The binder covers a patch of helices and connecting loops, where charged side chains lie among hydrophobic ones, on a bacterial protein known as Pathogenicity locus. Every statement about binding here is drawn from computed structures, and neither the structures nor the outcomes were measured.

Target sequence: MTTESRSADRALRSLQSLPGIGPSLAADLARLGFREPEDLAGQDGLTLFRMLEAHTGLRQDPLVLDAFRCACHSASSLEHDKELIKPWVWARTRPSRMELALM

Starting antibody Fv: VH: QVQLVESGGGSVQPGRSLRLSCEASGFTFSKSRMHWVRQPPGKGLEWVSSISRSGDIIAYADSVKGRFTISRDNARNSLYLQMNSLRLEDTAFYYCAKDDYYGGEYIGAMGYWGQGTLVTVSS VL: QSVLTQPPSASGTPGQRVTISCSGSSSNIGGAFVYWYQQLPGTAPKLLIYRDNQRLSGVPDRFSGSRSGTSASLAISGLRSEDEADYYCAALDLSGDFSDVFGTGTKVTVL

H: and L: mark the binder's heavy and light chains, each numbered sequentially, and residues without a prefix belong to the target. Each variant is built on the running best, initially the starting design, and compared with it.

## H:Y106 and L:D52

Is H:Y106→D + L:D52→K a neutral change for binding? No, it is predicted to be detrimental. In CDR-H3, the tyrosine rests against F34, D39 and Q43 and hydrogen-bonds to D39 and the G33 backbone. Aspartate keeps no steady contact, while position L:52 merely grazes the target before and after. Trading a ring for a negative charge near D39 is the likelier cause, though the pair is not separated.

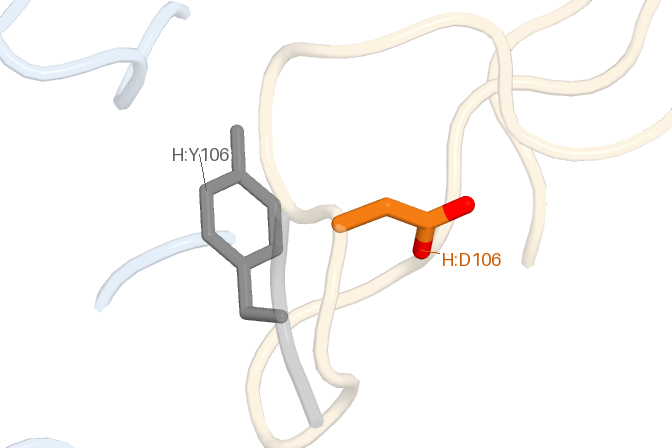
H:Y106→D, with the old binder overlaid on the new pose, the old side chain gray, the new one orange, and no target residue (blue in these close-ups) near enough to draw. In every panel, a dashed line is a polar contact in that particular model; the description keeps to bonds found in a majority of the models.

## L:D97

May I ask whether L:D97→I is bad news for binding? No, the prediction is neither good nor bad. This CDR-L3 aspartate lies against R6 and S7 and hydrogen-bonds to the S7 backbone. Isoleucine instead meets A11, L12, A30 and R35, while neighboring L:F98 leaves A8, L12 and A30. One hydrophobic residue seems simply to displace another, and the running best stands.

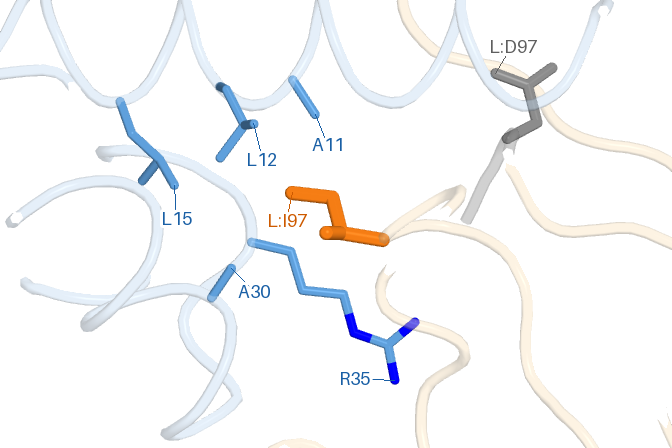
L:D97→I near A11, L12, A30 and R35, with the old binder overlaid on the new pose.

## H:Y106 and L:G31

Does H:Y106→D + L:G31→R compromise binding? Yes, predicted binding is severely compromised. The variant cannot be placed reliably, so its contacts are unknown. It again gives up the tyrosine, and adds a long, charged side chain where CDR-L1 hydrogen-bonds to H55 through its backbone. Both may contribute.

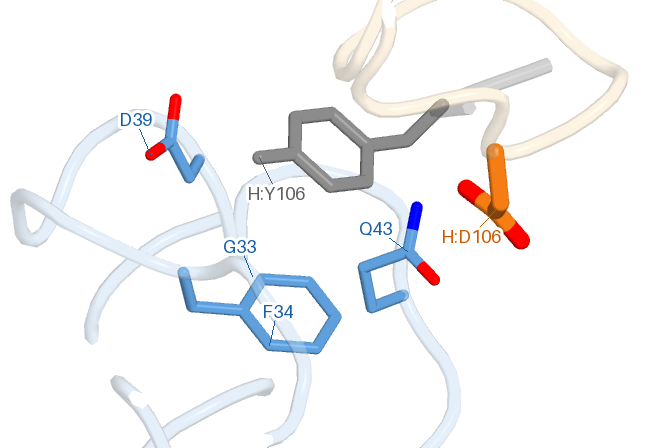
H:Y106→D beside G33, F34, D39 and Q43, with the variant overlaid on the earlier pose.

## H:I57 and L:F98

Which way does H:I57→L + L:F98→I shift affinity? Upward, according to the prediction. In CDR-H2, H:I57 sits against S7, R10 and A11, whereas leucine only skims A11, S14 and E36. At L:98, isoleucine keeps A11 and L12 but gives up A8 and A30.

Elsewhere, H:R53 gains a salt bridge to E38 and L:F33 a backbone hydrogen bond to R31, while backbone bonds from H:I58 to S7 and L:A32 to H55 disappear. Smaller bulk at L:98 may let the loops settle differently. Both substitutions enter the running best.

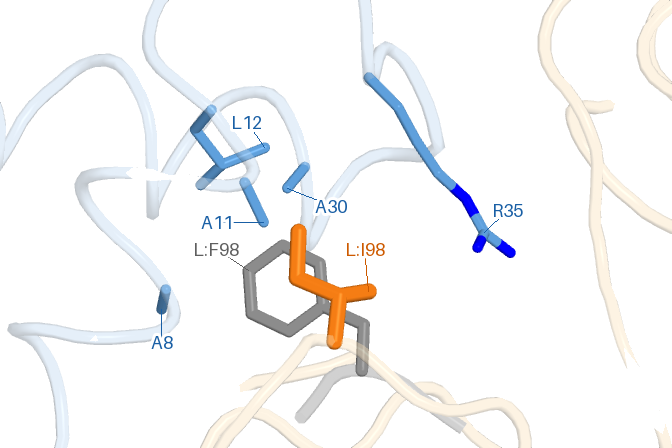
L:F98→I among A8, A11, L12, A30 and R35.

## L:G31 and L:S95

Does L:G31→Q + L:S95→K cost anything in binding? Yes, a great deal of predicted binding is lost. The binder adopts a different pose, with the L:31 backbone bonding to R59 instead of H55. Serine at L:95 only brushes E4, and lysine finds no steady partner. Both variants with a long side chain at L:31 fare badly, hinting at limited room, but each carries a second substitution.

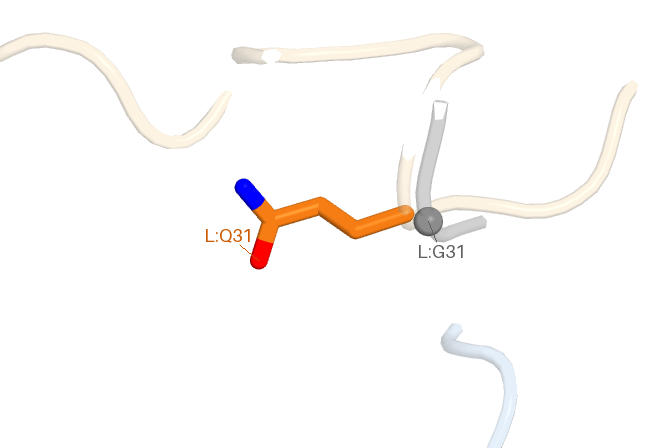
L:G31→Q, with the old binder overlaid on the new pose and no target residue near enough to draw.

## H:E105

Would H:E105→I hurt the binder's grip? No, it is expected to improve it. The glutamate has no steady contact, and isoleucine only grazes Q43 and T47. However, its CDR-H3 neighbors H:G104 and H:Y106 gain backbone hydrogen bonds to Q43, even as the salt bridges from H:R53 to E38 and H:D99 to R35 lapse. Shedding a negative charge near an acidic surface may help the loop seat itself. This becomes the running best.

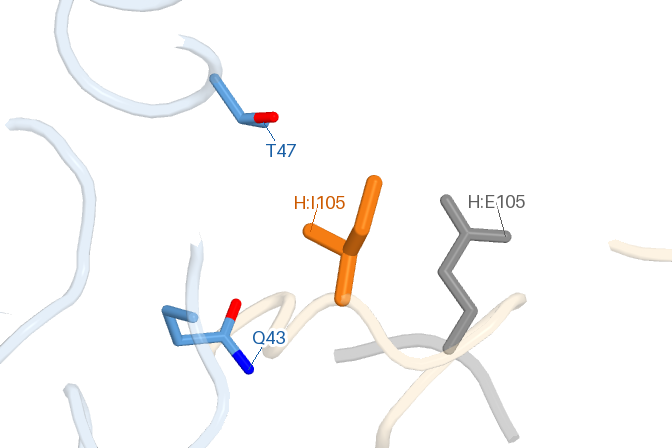
H:E105→I beside Q43 and T47.

## H:L57 and L:Q54

Is H:L57→I + L:Q54→N neutral for binding? Yes, it is predicted to be about neutral, and the running best stands. Leucine by now rests on R10 and A11, and isoleucine does the same. Neither residue at L:54 holds a target contact. This suggests that the earlier gain from H:I57→L + L:F98→I owes more to the light-chain substitution.

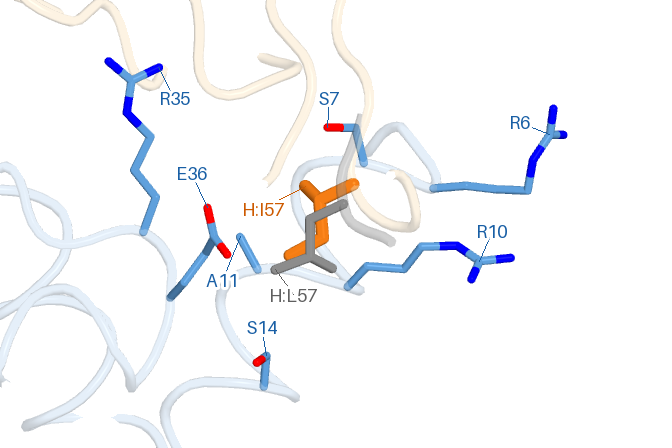
H:L57→I near S7, R10, A11 and S14.

## H:I105, L:A32, L:F33 and L:L92

Might H:I105→K + L:A32→V + L:F33→P + L:L92→D be bad news for binding? Yes, very bad news in the prediction, which yields no trustworthy pose. L:F33 normally lies against L32, M51 and H55 and shares a backbone hydrogen bond with R31. Proline has neither its aromatic ring nor a backbone NH. The other substitutions alter residues touching R31 (L:A32), R35 (L:L92) and, lightly, Q43 and T47 (H:I105), so the blame cannot be assigned.

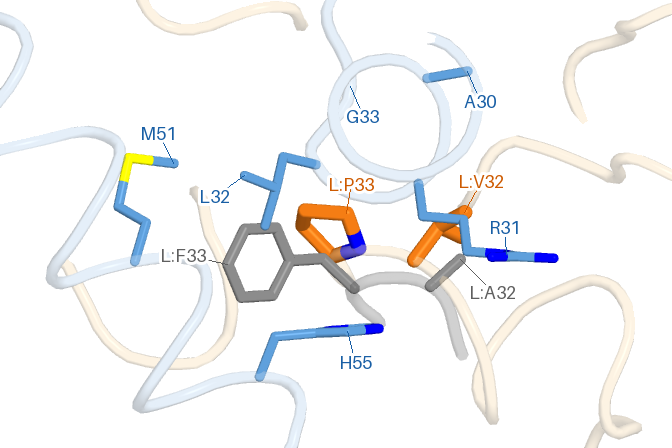
L:F33→P + L:A32→V near R31, L32, M51 and H55.

## H:Y106

Can you tell me if H:Y106→R compromises binding? Yes, the computed loss is large. Tyrosine fits against F34, D39 and Q43, whereas arginine only brushes G33, F34 and Q43 and forms no salt bridge with D39. H:R53 also loses its bridge to E36. Since variants with either charge here fare poorly, the site probably needs the ring's flat packing surface.

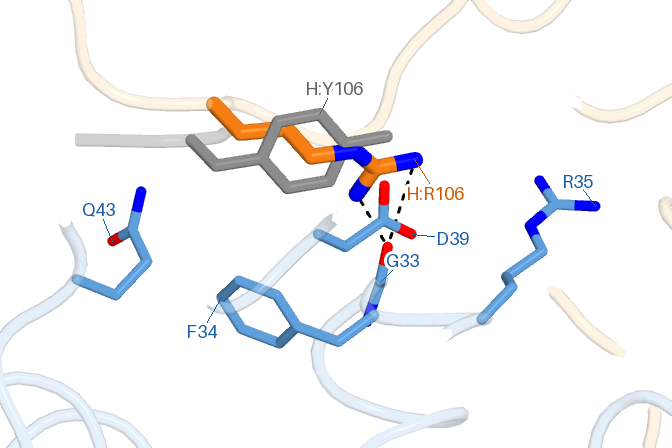
H:Y106→R beside G33, F34, D39 and Q43.

## H:R33, H:D56, H:L57 and H:Y101

In which direction does H:R33→S + H:D56→G + H:L57→G + H:Y101→N move affinity? Sharply downward, as modelled, with no dependable pose. H:R33, in CDR-H1, bridges to both E36 and D39 while lying against R35, and serine lacks the necessary charge and reach. Glycine at H:57 also removes the side chain that covers R10 and A11. H:D56 and H:Y101 have little contact to lose, although two new glycines may loosen CDR-H2.

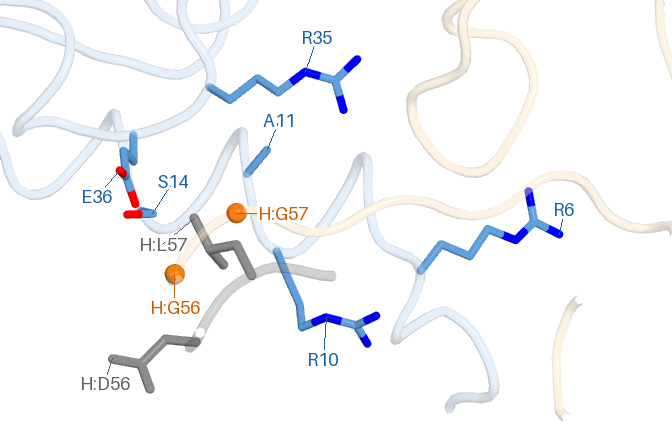
H:L57→G + H:D56→G near R10, A11, S14 and E36.

## H:R33 and L:D52

Is there a binding cost to H:R33→N + L:D52→L? Yes, a heavy one is predicted, and the complex cannot be modelled with confidence. Neutral asparagine cannot replace the salt bridges to E36 and D39. Because L:D52 only grazes H55, the missing arginine is the stronger suspect.

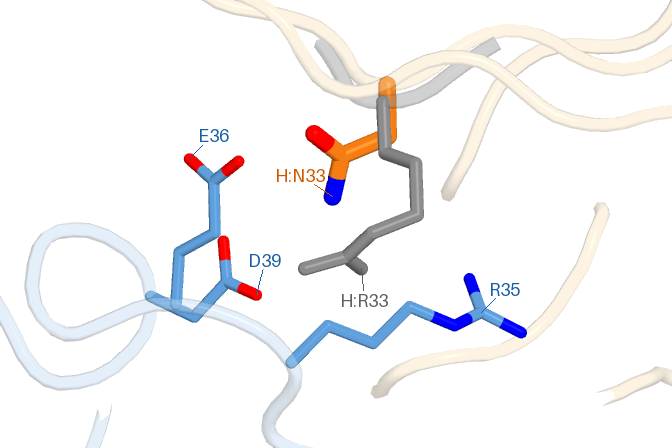
H:R33→N beside R35, E36 and D39.

## L:D100

Would L:D100→N weaken the binder's hold? Yes, the modelled hold is weaker. This CDR-L3 aspartate forms a salt bridge with R35, which asparagine hardly touches. The hydrogen bond from H:G104 to Q43 also goes. The two side chains are nearly the same size, so the negative charge appears to be what matters.

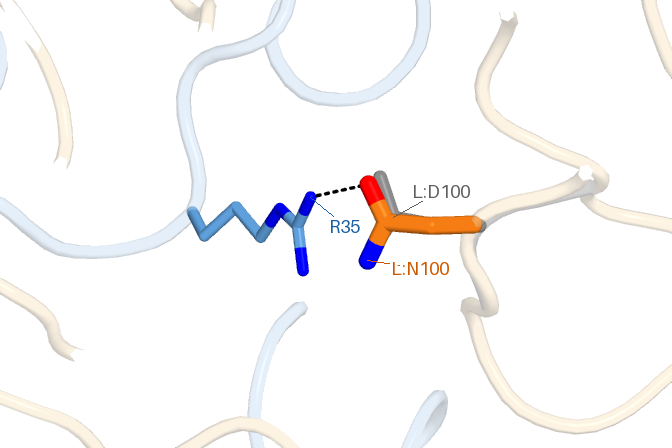
L:D100→N beside R35.

## H:K31, H:S54, H:L57 and L:G31

Is H:K31→N + H:S54→K + H:L57→I + L:G31→A neutral as far as binding goes? No, it is predicted to be beneficial. Serine at H:54 has no steady partner, but lysine reaches E38 and forms a salt bridge. H:31 stays out of contact, H:57 still covers R10 and A11, and the small alanine at L:31 preserves the backbone bond to H55. H:Y106 also regains its bond to G33, while L:F33 loses its bond to R31.

The new bridge is a plausible source of the gain, though it is not tested alone. All four substitutions enter the running best.

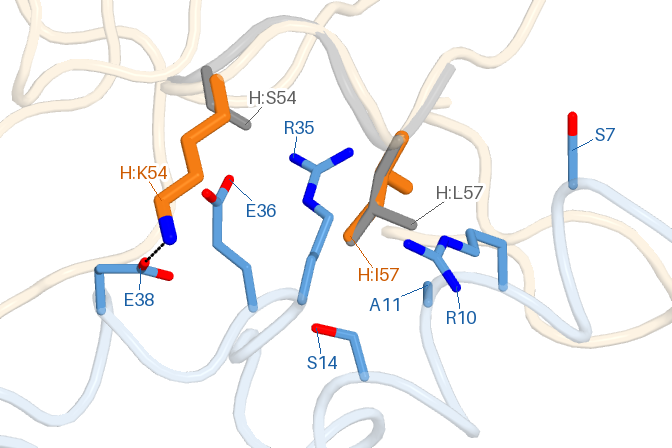
H:L57→I + H:S54→K near R10, A11, E36 and E38.

## H:K54

May I ask whether H:K54→R spells trouble for binding? No, predicted binding is about the same. Arginine bridges to E38 just as lysine does, suggesting that either long, positive side chain serves. The running best keeps lysine.

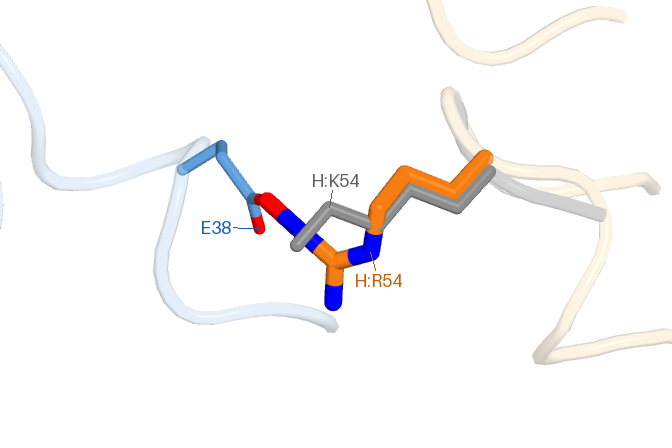
H:K54→R beside E38.

## H:R33 and L:L94

Does H:R33→K + L:L94→K compromise binding? Yes, drastically in the prediction, and no reliable pose emerges. Lysine keeps the charge at H:33 but lacks the broad guanidinium group that may let arginine engage E36 and D39 together. At L:94, a leucine resting on A30 and R31 becomes a positive charge that R31 could repel. Either could be responsible.

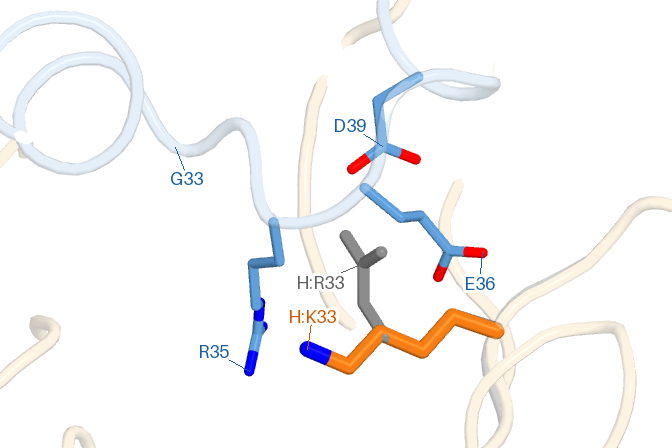
H:R33→K beside R35, E36 and D39, with the variant overlaid on the earlier pose.

## The resulting design

The overall best carries H:K31→N + H:S54→K + H:E105→I + L:G31→A + L:F98→I, with H:57 back at isoleucine. Its interface is confidently modelled, and it is predicted to bind far better than the start.

Final sequence: VH: QVQLVESGGGSVQPGRSLRLSCEASGFTFSNSRMHWVRQPPGKGLEWVSSISRKGDIIAYADSVKGRFTISRDNARNSLYLQMNSLRLEDTAFYYCAKDDYYGGIYIGAMGYWGQGTLVTVSS VL: QSVLTQPPSASGTPGQRVTISCSGSSSNIGAAFVYWYQQLPGTAPKLLIYRDNQRLSGVPDRFSGSRSGTSASLAISGLRSEDEADYYCAALDLSGDISDVFGTGTKVTVL

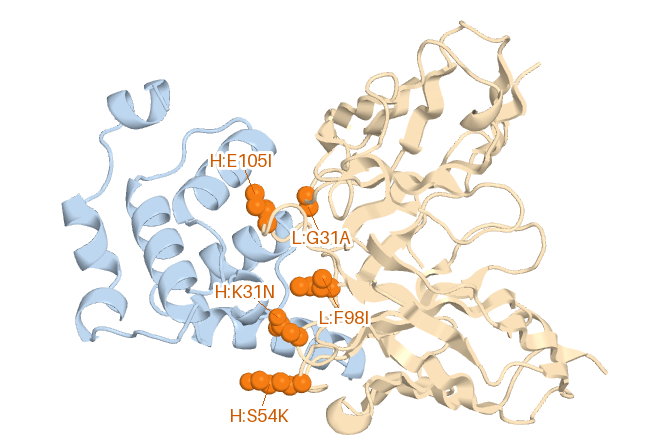
The final complex, with the target pale blue, the binder pale orange and side chains that differ from the start as orange spheres.

## What this target wants

The predictions favor matching the charges from R35 to D39: arginines at H:33 and H:53 for E36 and D39, lysine or arginine at H:54 for E38, and aspartate at L:100 for R35. They favor tyrosine at H:106 against F34, D39 and Q43, and isoleucine over glutamate beside it at H:105.

Around this core, the favored designs keep L:F33 on L32, M51 and H55, and aliphatic side chains at H:57, L:94 and L:98. Glycine or alanine suits L:31, where the backbone meets H55.

The clearest things to avoid are arginine at H:106 and loss of the charge at L:100. Aspartate at H:106, replacing H:R33, long side chains at L:31 and proline at L:33 also look unfavorable, though each is seen only alongside other substitutions.